**User:** An arginine sits among cysteines and acidic residues at a site on NapF, a ferredoxin-type protein from Escherichia coli O157:H7. How do substitutions affect a 64-residue minibinder facing it?

Target: MKIDASRRGILTGRWRKASNGIRPPWSGDESHFLTHCTRCDACINACENNILQRGAGGYPSVNFKNNECSFCYACAQACPESLFSPRHTRAWDLQFTIGDACLAYQSVECRRCQDSCEPMAIIFRPTLSGIYQPQLNSQLCNGCGACAASCPVSAITAEYLHAH

Starting binder: DKRRELRLLIREIRREDRRALRELREYRRRLRETGDREARMAKYREVRARLQRGKAEFLRVAAQ

**Assistant:** That arginine is target Arg112, and the binder meets the site with two helices. All structures and binding changes here are computed predictions, not measurements. Each trial is compared with the current lead, the best design so far.

**User:** Binder Asp17 forms a salt bridge with target Arg112, while binder Tyr44 and Arg48 engage target Glu68. Pick the word for predicted binding with Asp17Met, Tyr44Gln and Arg48Asn: stronger or weaker?

**Assistant:** Much stronger, and this becomes the current lead. Met17 rests against Arg112, Gln44 and Asn48 only graze the target, and the binder shifts so that its Arg25 pairs with Glu68. The new seating may help, but no single substitution can take the credit.

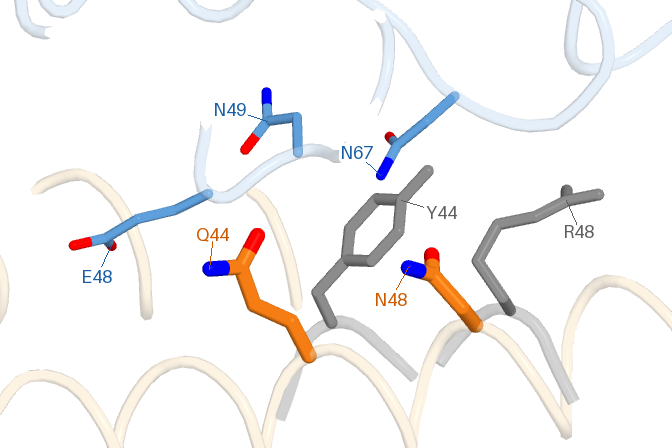
Tyr44Gln and Arg48Asn near target Glu48, Asn49 and Asn67, with old side chains gray (overlaid on the new pose), new ones orange and target residues blue. Here and below, any dashes link polar atoms that lie close in one sampled model; some don't hold up in repeat predictions, and the text doesn't count them.

**User:** Binder Ile10 brushes target Val108 and Glu109, Arg28 pairs with target Glu68, and Phe58 lies against target Leu103, Cys110 and Arg112. With Ile10Asn, Arg28His and Phe58Leu, would you expect a stronger or weaker binder?

**Assistant:** Far weaker, as modelled. Asn10 and His28 make hydrogen bonds, and Leu58 keeps the ring's neighbours. Losing the Arg28 salt bridge or the broad aromatic surface could be responsible.

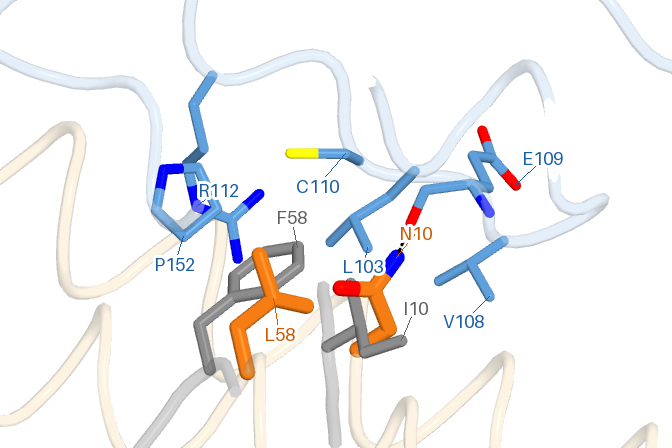
Phe58Leu and Ile10Asn with target Leu103, Glu109, Cys110, Arg112 and Pro152.

**User:** Beside Phe58 on the binder's second helix, Leu59 touches target Pro152, and Ala62 skims target Leu103 and Val108. Do Phe58Met, Leu59Ala and Ala62Leu render the binder less effective?

**Assistant:** Yes, it is predicted to be far less effective. The binder cannot be placed reliably, so contacts offer no explanation.

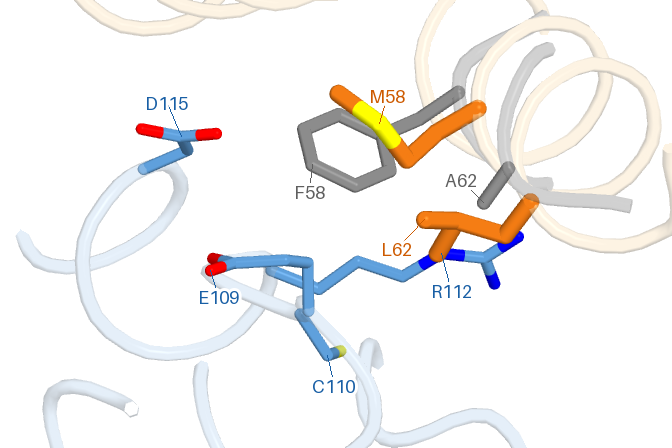
Phe58Met and Ala62Leu, old binder overlaid on the new pose, with target Glu109, Cys110, Arg112 and Asp115.

**User:** Binder Arg3, early in the first helix, has no lasting target contact. With Arg3Lys, does the binder become less sticky?

**Assistant:** No, about equally sticky in the prediction, so the current lead stays. Lys3 also lacks a steady partner, and keeping the charge probably leaves little changed.

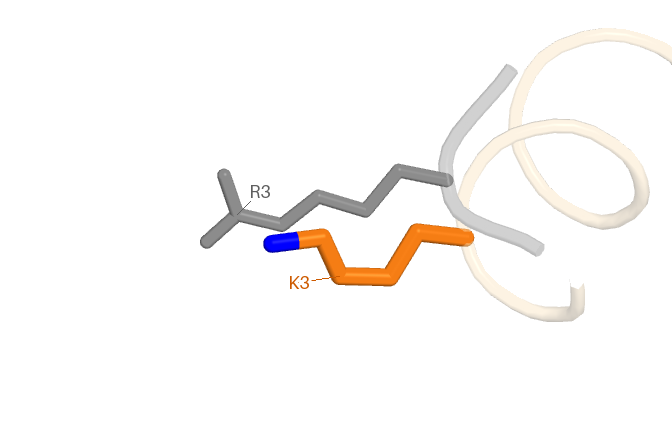
Arg3Lys, with no target residue near enough to draw.

**User:** Binder Arg28 and Arg32 pair with target Glu68 and Glu48 respectively, and binder Gln44 grazes target Glu48 and Asn49. Suppose Arg28Tyr, Arg32Trp and Gln44Asn were present. Would this be a poorer binder?

**Assistant:** Yes, a poorer one is predicted. Tyr28 and Asn44 form hydrogen bonds and Trp32 meets target Arg87, but these may not repay the loss of positive charge beside acidic loops.

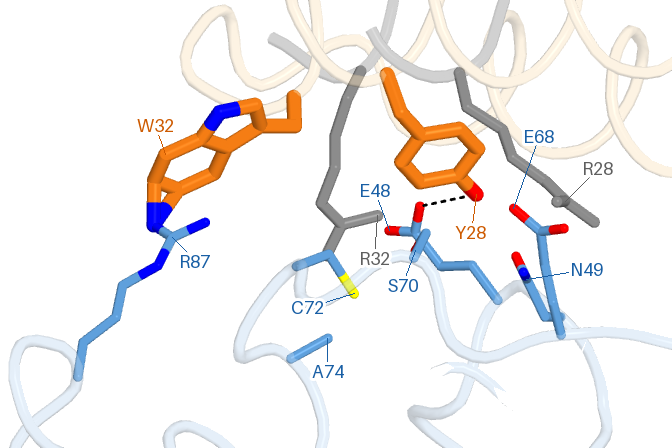
Arg28Tyr and Arg32Trp with target Glu48, Glu68, Ser70, Cys72 and Arg87.

**User:** Binder Met17 leans on target Arg112, Met41 leans on target Glu48, and Ala62 just reaches target Leu103. What happens to binding with Met17Gln, Met41Arg and Ala62Val?

**Assistant:** It is expected to stay put, and the current lead is kept. Gln17 hydrogen-bonds to Arg112, Arg41 does so to the backbone of target Ala46 and Cys47, and Val62 hardly touches. The new bonds may merely offset the cost of taking polar groups out of water.

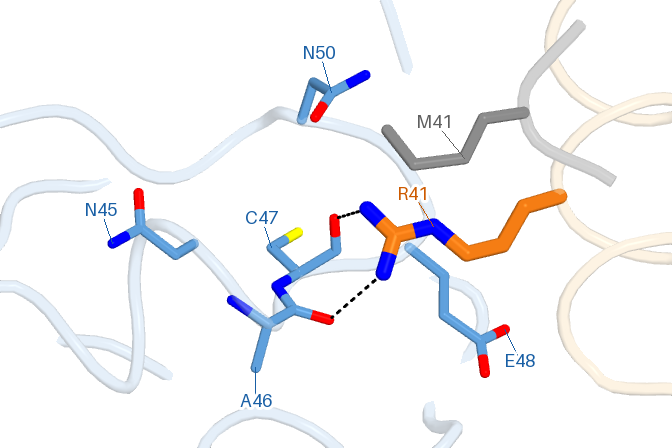
Met41Arg with target Ala46, Cys47 and Glu48.

**User:** Binder Arg37 pairs with target Glu48, Lys55 hydrogen-bonds to the backbone of target Ala149, and Phe58 covers target Leu103. Is predicted binding stronger or weaker with Arg37Met, Lys55Phe and Phe58Trp?

**Assistant:** Much weaker. The pose moves, Trp58 reaches target Val108 and Glu109, and Met37 and Phe55 cannot supply the former salt bridge and hydrogen bond. Those losses or the bulkier rings may be to blame.

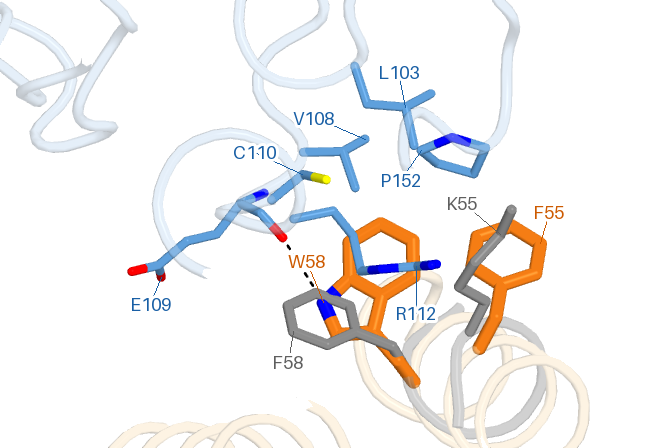
Phe58Trp and Lys55Phe, old binder overlaid on the new pose, with target Leu103, Val108, Glu109 and Pro152.

**User:** Binder Leu51, in the second helix, has no consistent target partner. Would you call the Leu51Ile variant a stronger or weaker binder?

**Assistant:** Weaker, by prediction. Ile51 brushes target Ala149, while binder Phe58 loses target Cys110 and binder Leu59 loses target Pro152. Isoleucine branches close to the backbone, which may disturb how this helix sits.

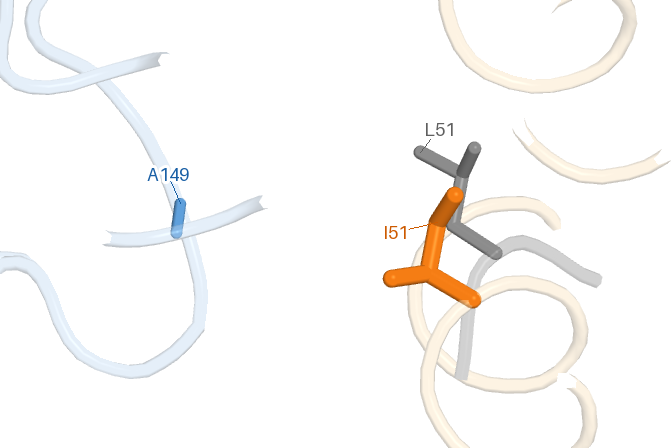
Leu51Ile with target Ala149.

**User:** Binder Gln44 only skims target Glu48 and Asn49. Does Gln44His make the binder less effective?

**Assistant:** Probably, though the prediction is uncertain. His44 hydrogen-bonds to target Asn49 and Asn67, but binder Arg25 loses its salt bridge to target Glu68. The local gain may cost more elsewhere.

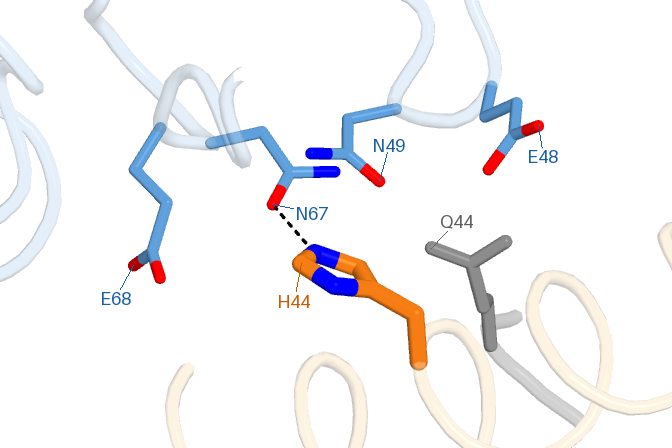
Gln44His with target Glu48, Asn49, Asn67 and Glu68.

**User:** Binder Met41 touches target Glu48, Gln52 grazes target Asn66, and Phe58 adjoins target Leu103 and Arg112. With Met41Arg, Gln52Leu and Phe58Arg, does the binder become less sticky?

**Assistant:** Yes, far less sticky as computed, with no dependable pose. Arg41 is tolerated in an earlier combination, so suspicion falls on Leu52 or on placing a positive charge at position 58, near Arg112.

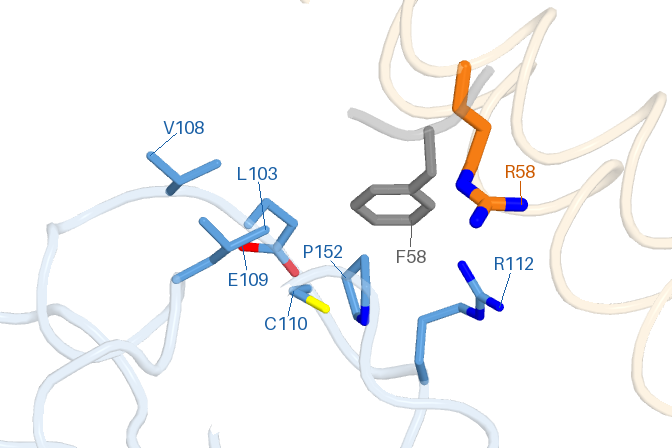
Phe58Arg with target Leu103, Cys110, Arg112 and Pro152.

**User:** Suppose Phe58Glu alone replaced the binder ring that meets target Leu103, Cys110 and Arg112. Would the binder be poorer?

**Assistant:** Yes, it is predicted to be far poorer. Glu58 forms a salt bridge with Arg112, but the ring's packing disappears and the pose shifts. A charge pair apparently cannot replace hydrophobic cover here.

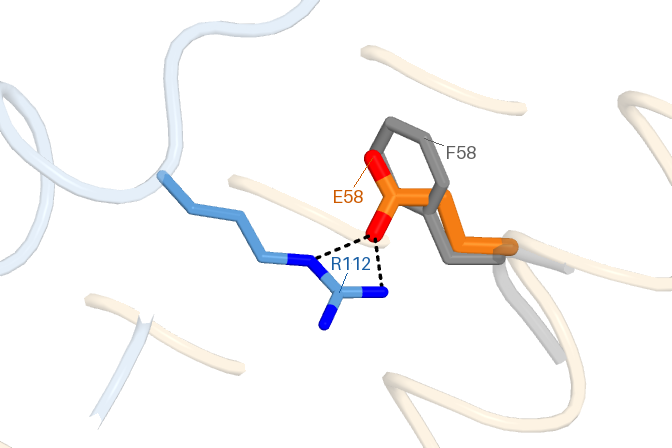
Phe58Glu, old binder overlaid on the new pose, with target Arg112.

**User:** Binder Arg18 pairs with target Asp115, while binder Gln44 and Ala62 make only glancing contacts. What happens with Arg18Tyr, Gln44Asn and Ala62Trp?

**Assistant:** Predicted binding stays about level, and the current lead stands. Tyr18 hydrogen-bonds to Asp115, Asn44 to target Asn49, and Trp62 spreads over target Leu103, Gln106 and Val108. Added packing may balance the lost charge pairing.

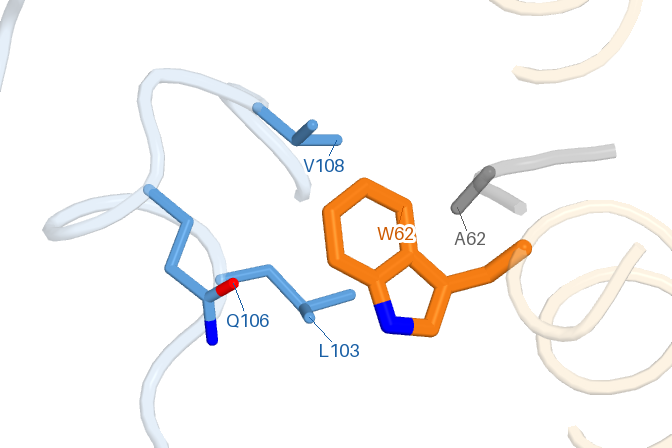
Ala62Trp with target Leu103, Gln106 and Val108.

**User:** Binder Arg7 has no stable partner, Met17 rests on target Arg112, and Gln44 brushes target Glu48 and Asn49. Which word fits Arg7Ser, Met17Asp and Gln44His: stronger or weaker?

**Assistant:** Stronger in the prediction, making this the current lead. Asp17 regains the Arg112 salt bridge, His44 hydrogen-bonds to target Asn67, and Ser7 grazes target Ser107 and Val108. The pose shifts, bringing binder Arg3, Ile10 and Ile13 against the target. Since Gln44His alone is probably unfavorable, the gain may come from the other substitutions or from the combination.

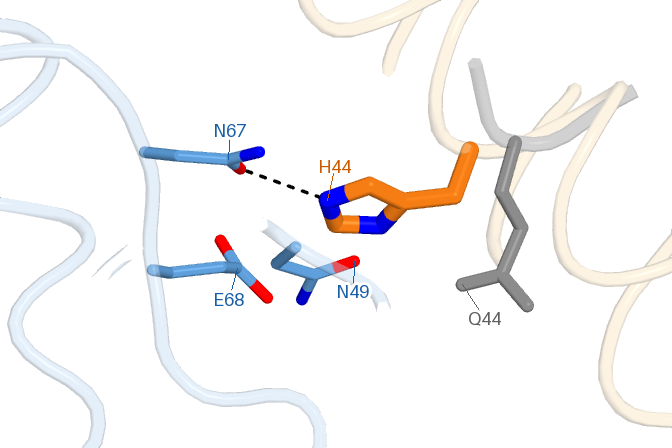
Gln44His, old binder overlaid on the new pose, with target Asn49, Asn67 and Glu68.

**User:** Binder Ile10 now sits against target Cys110. If Ile10Leu were made, would the binder be stronger or weaker?

**Assistant:** Slightly stronger, as modelled, and it becomes the current lead. Leu10 keeps that contact, while binder Ser7 and Arg11 engage target Glu109. Leucine's shape and preference for helices may let this stretch settle better.

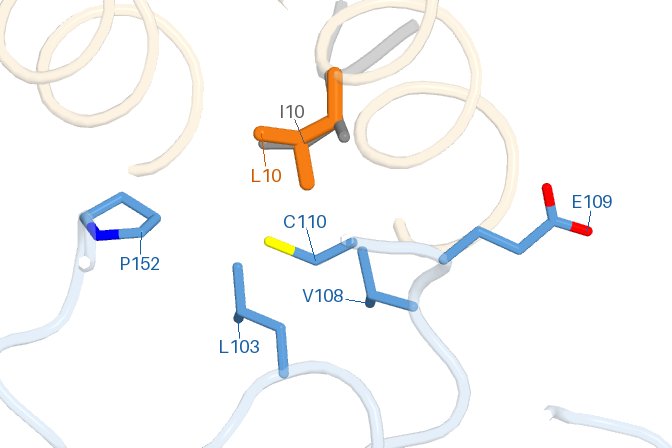
Ile10Leu with target Leu103, Val108, Glu109 and Cys110.

**User:** Binder His44 touches target Asn49 and Glu68 and hydrogen-bonds to target Asn67. Does His44Tyr render the binder less effective?

**Assistant:** No, it is predicted to be about equally effective, so His44 stays. Tyr44 loses the hydrogen bond but keeps the packing and adds target Ser70, suggesting that either ring fits this pose.

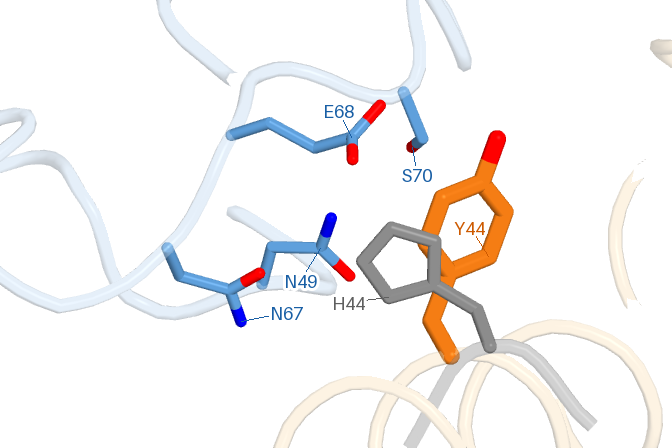
His44Tyr with target Asn49, Asn67, Glu68 and Ser70.

**User:** Which design comes out best, and what does this target want?

**Assistant:** The best overall is: DKRRELSLLLREIRREDRRALRELREYRRRLRETGDREARMAKHREVNARLQRGKAEFLRVAAQ

It differs from the start by Arg7Ser, Ile10Leu, Tyr44His and Arg48Asn, and is predicted to bind far better.

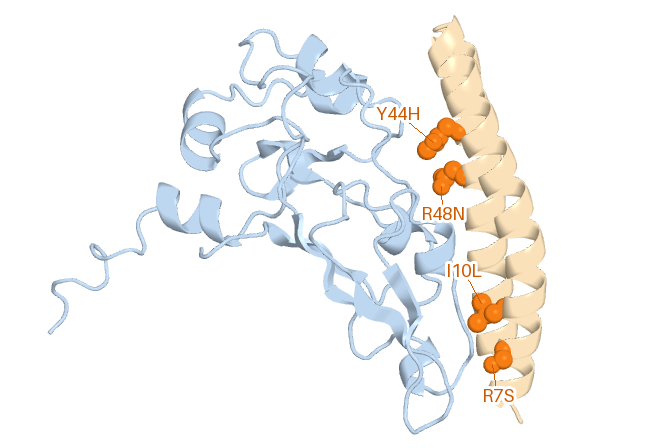
The final complex, target pale blue and binder pale orange, with side chains that differ from the start as orange spheres.

The predictions favor phenylalanine at binder position 58, over target Leu103 and Pro152. Every variant replacing it fares far worse, though only glutamate is tested alone. They also favor leucine over isoleucine at binder position 51 and, slightly, at 10.

Around these, the favored design matches charges. Binder Asp17 meets target Arg112, while binder arginines meet the target's acids: 11 at Glu109, 14 and 18 at Asp115, 28 at Glu68 and Glu118, and 37 and 40 at Glu48. Binder Ser7, Arg25, Asn48, Gln52 and Lys55 hydrogen-bond to the target backbone, although their separate contributions are untested. What suits position 44 seems to depend on the pose.

The predictions argue against putting charge at position 58 and, less directly, against removing the arginines that face the acidic loops or adding hydrogen bonds at the expense of existing packing and salt bridges.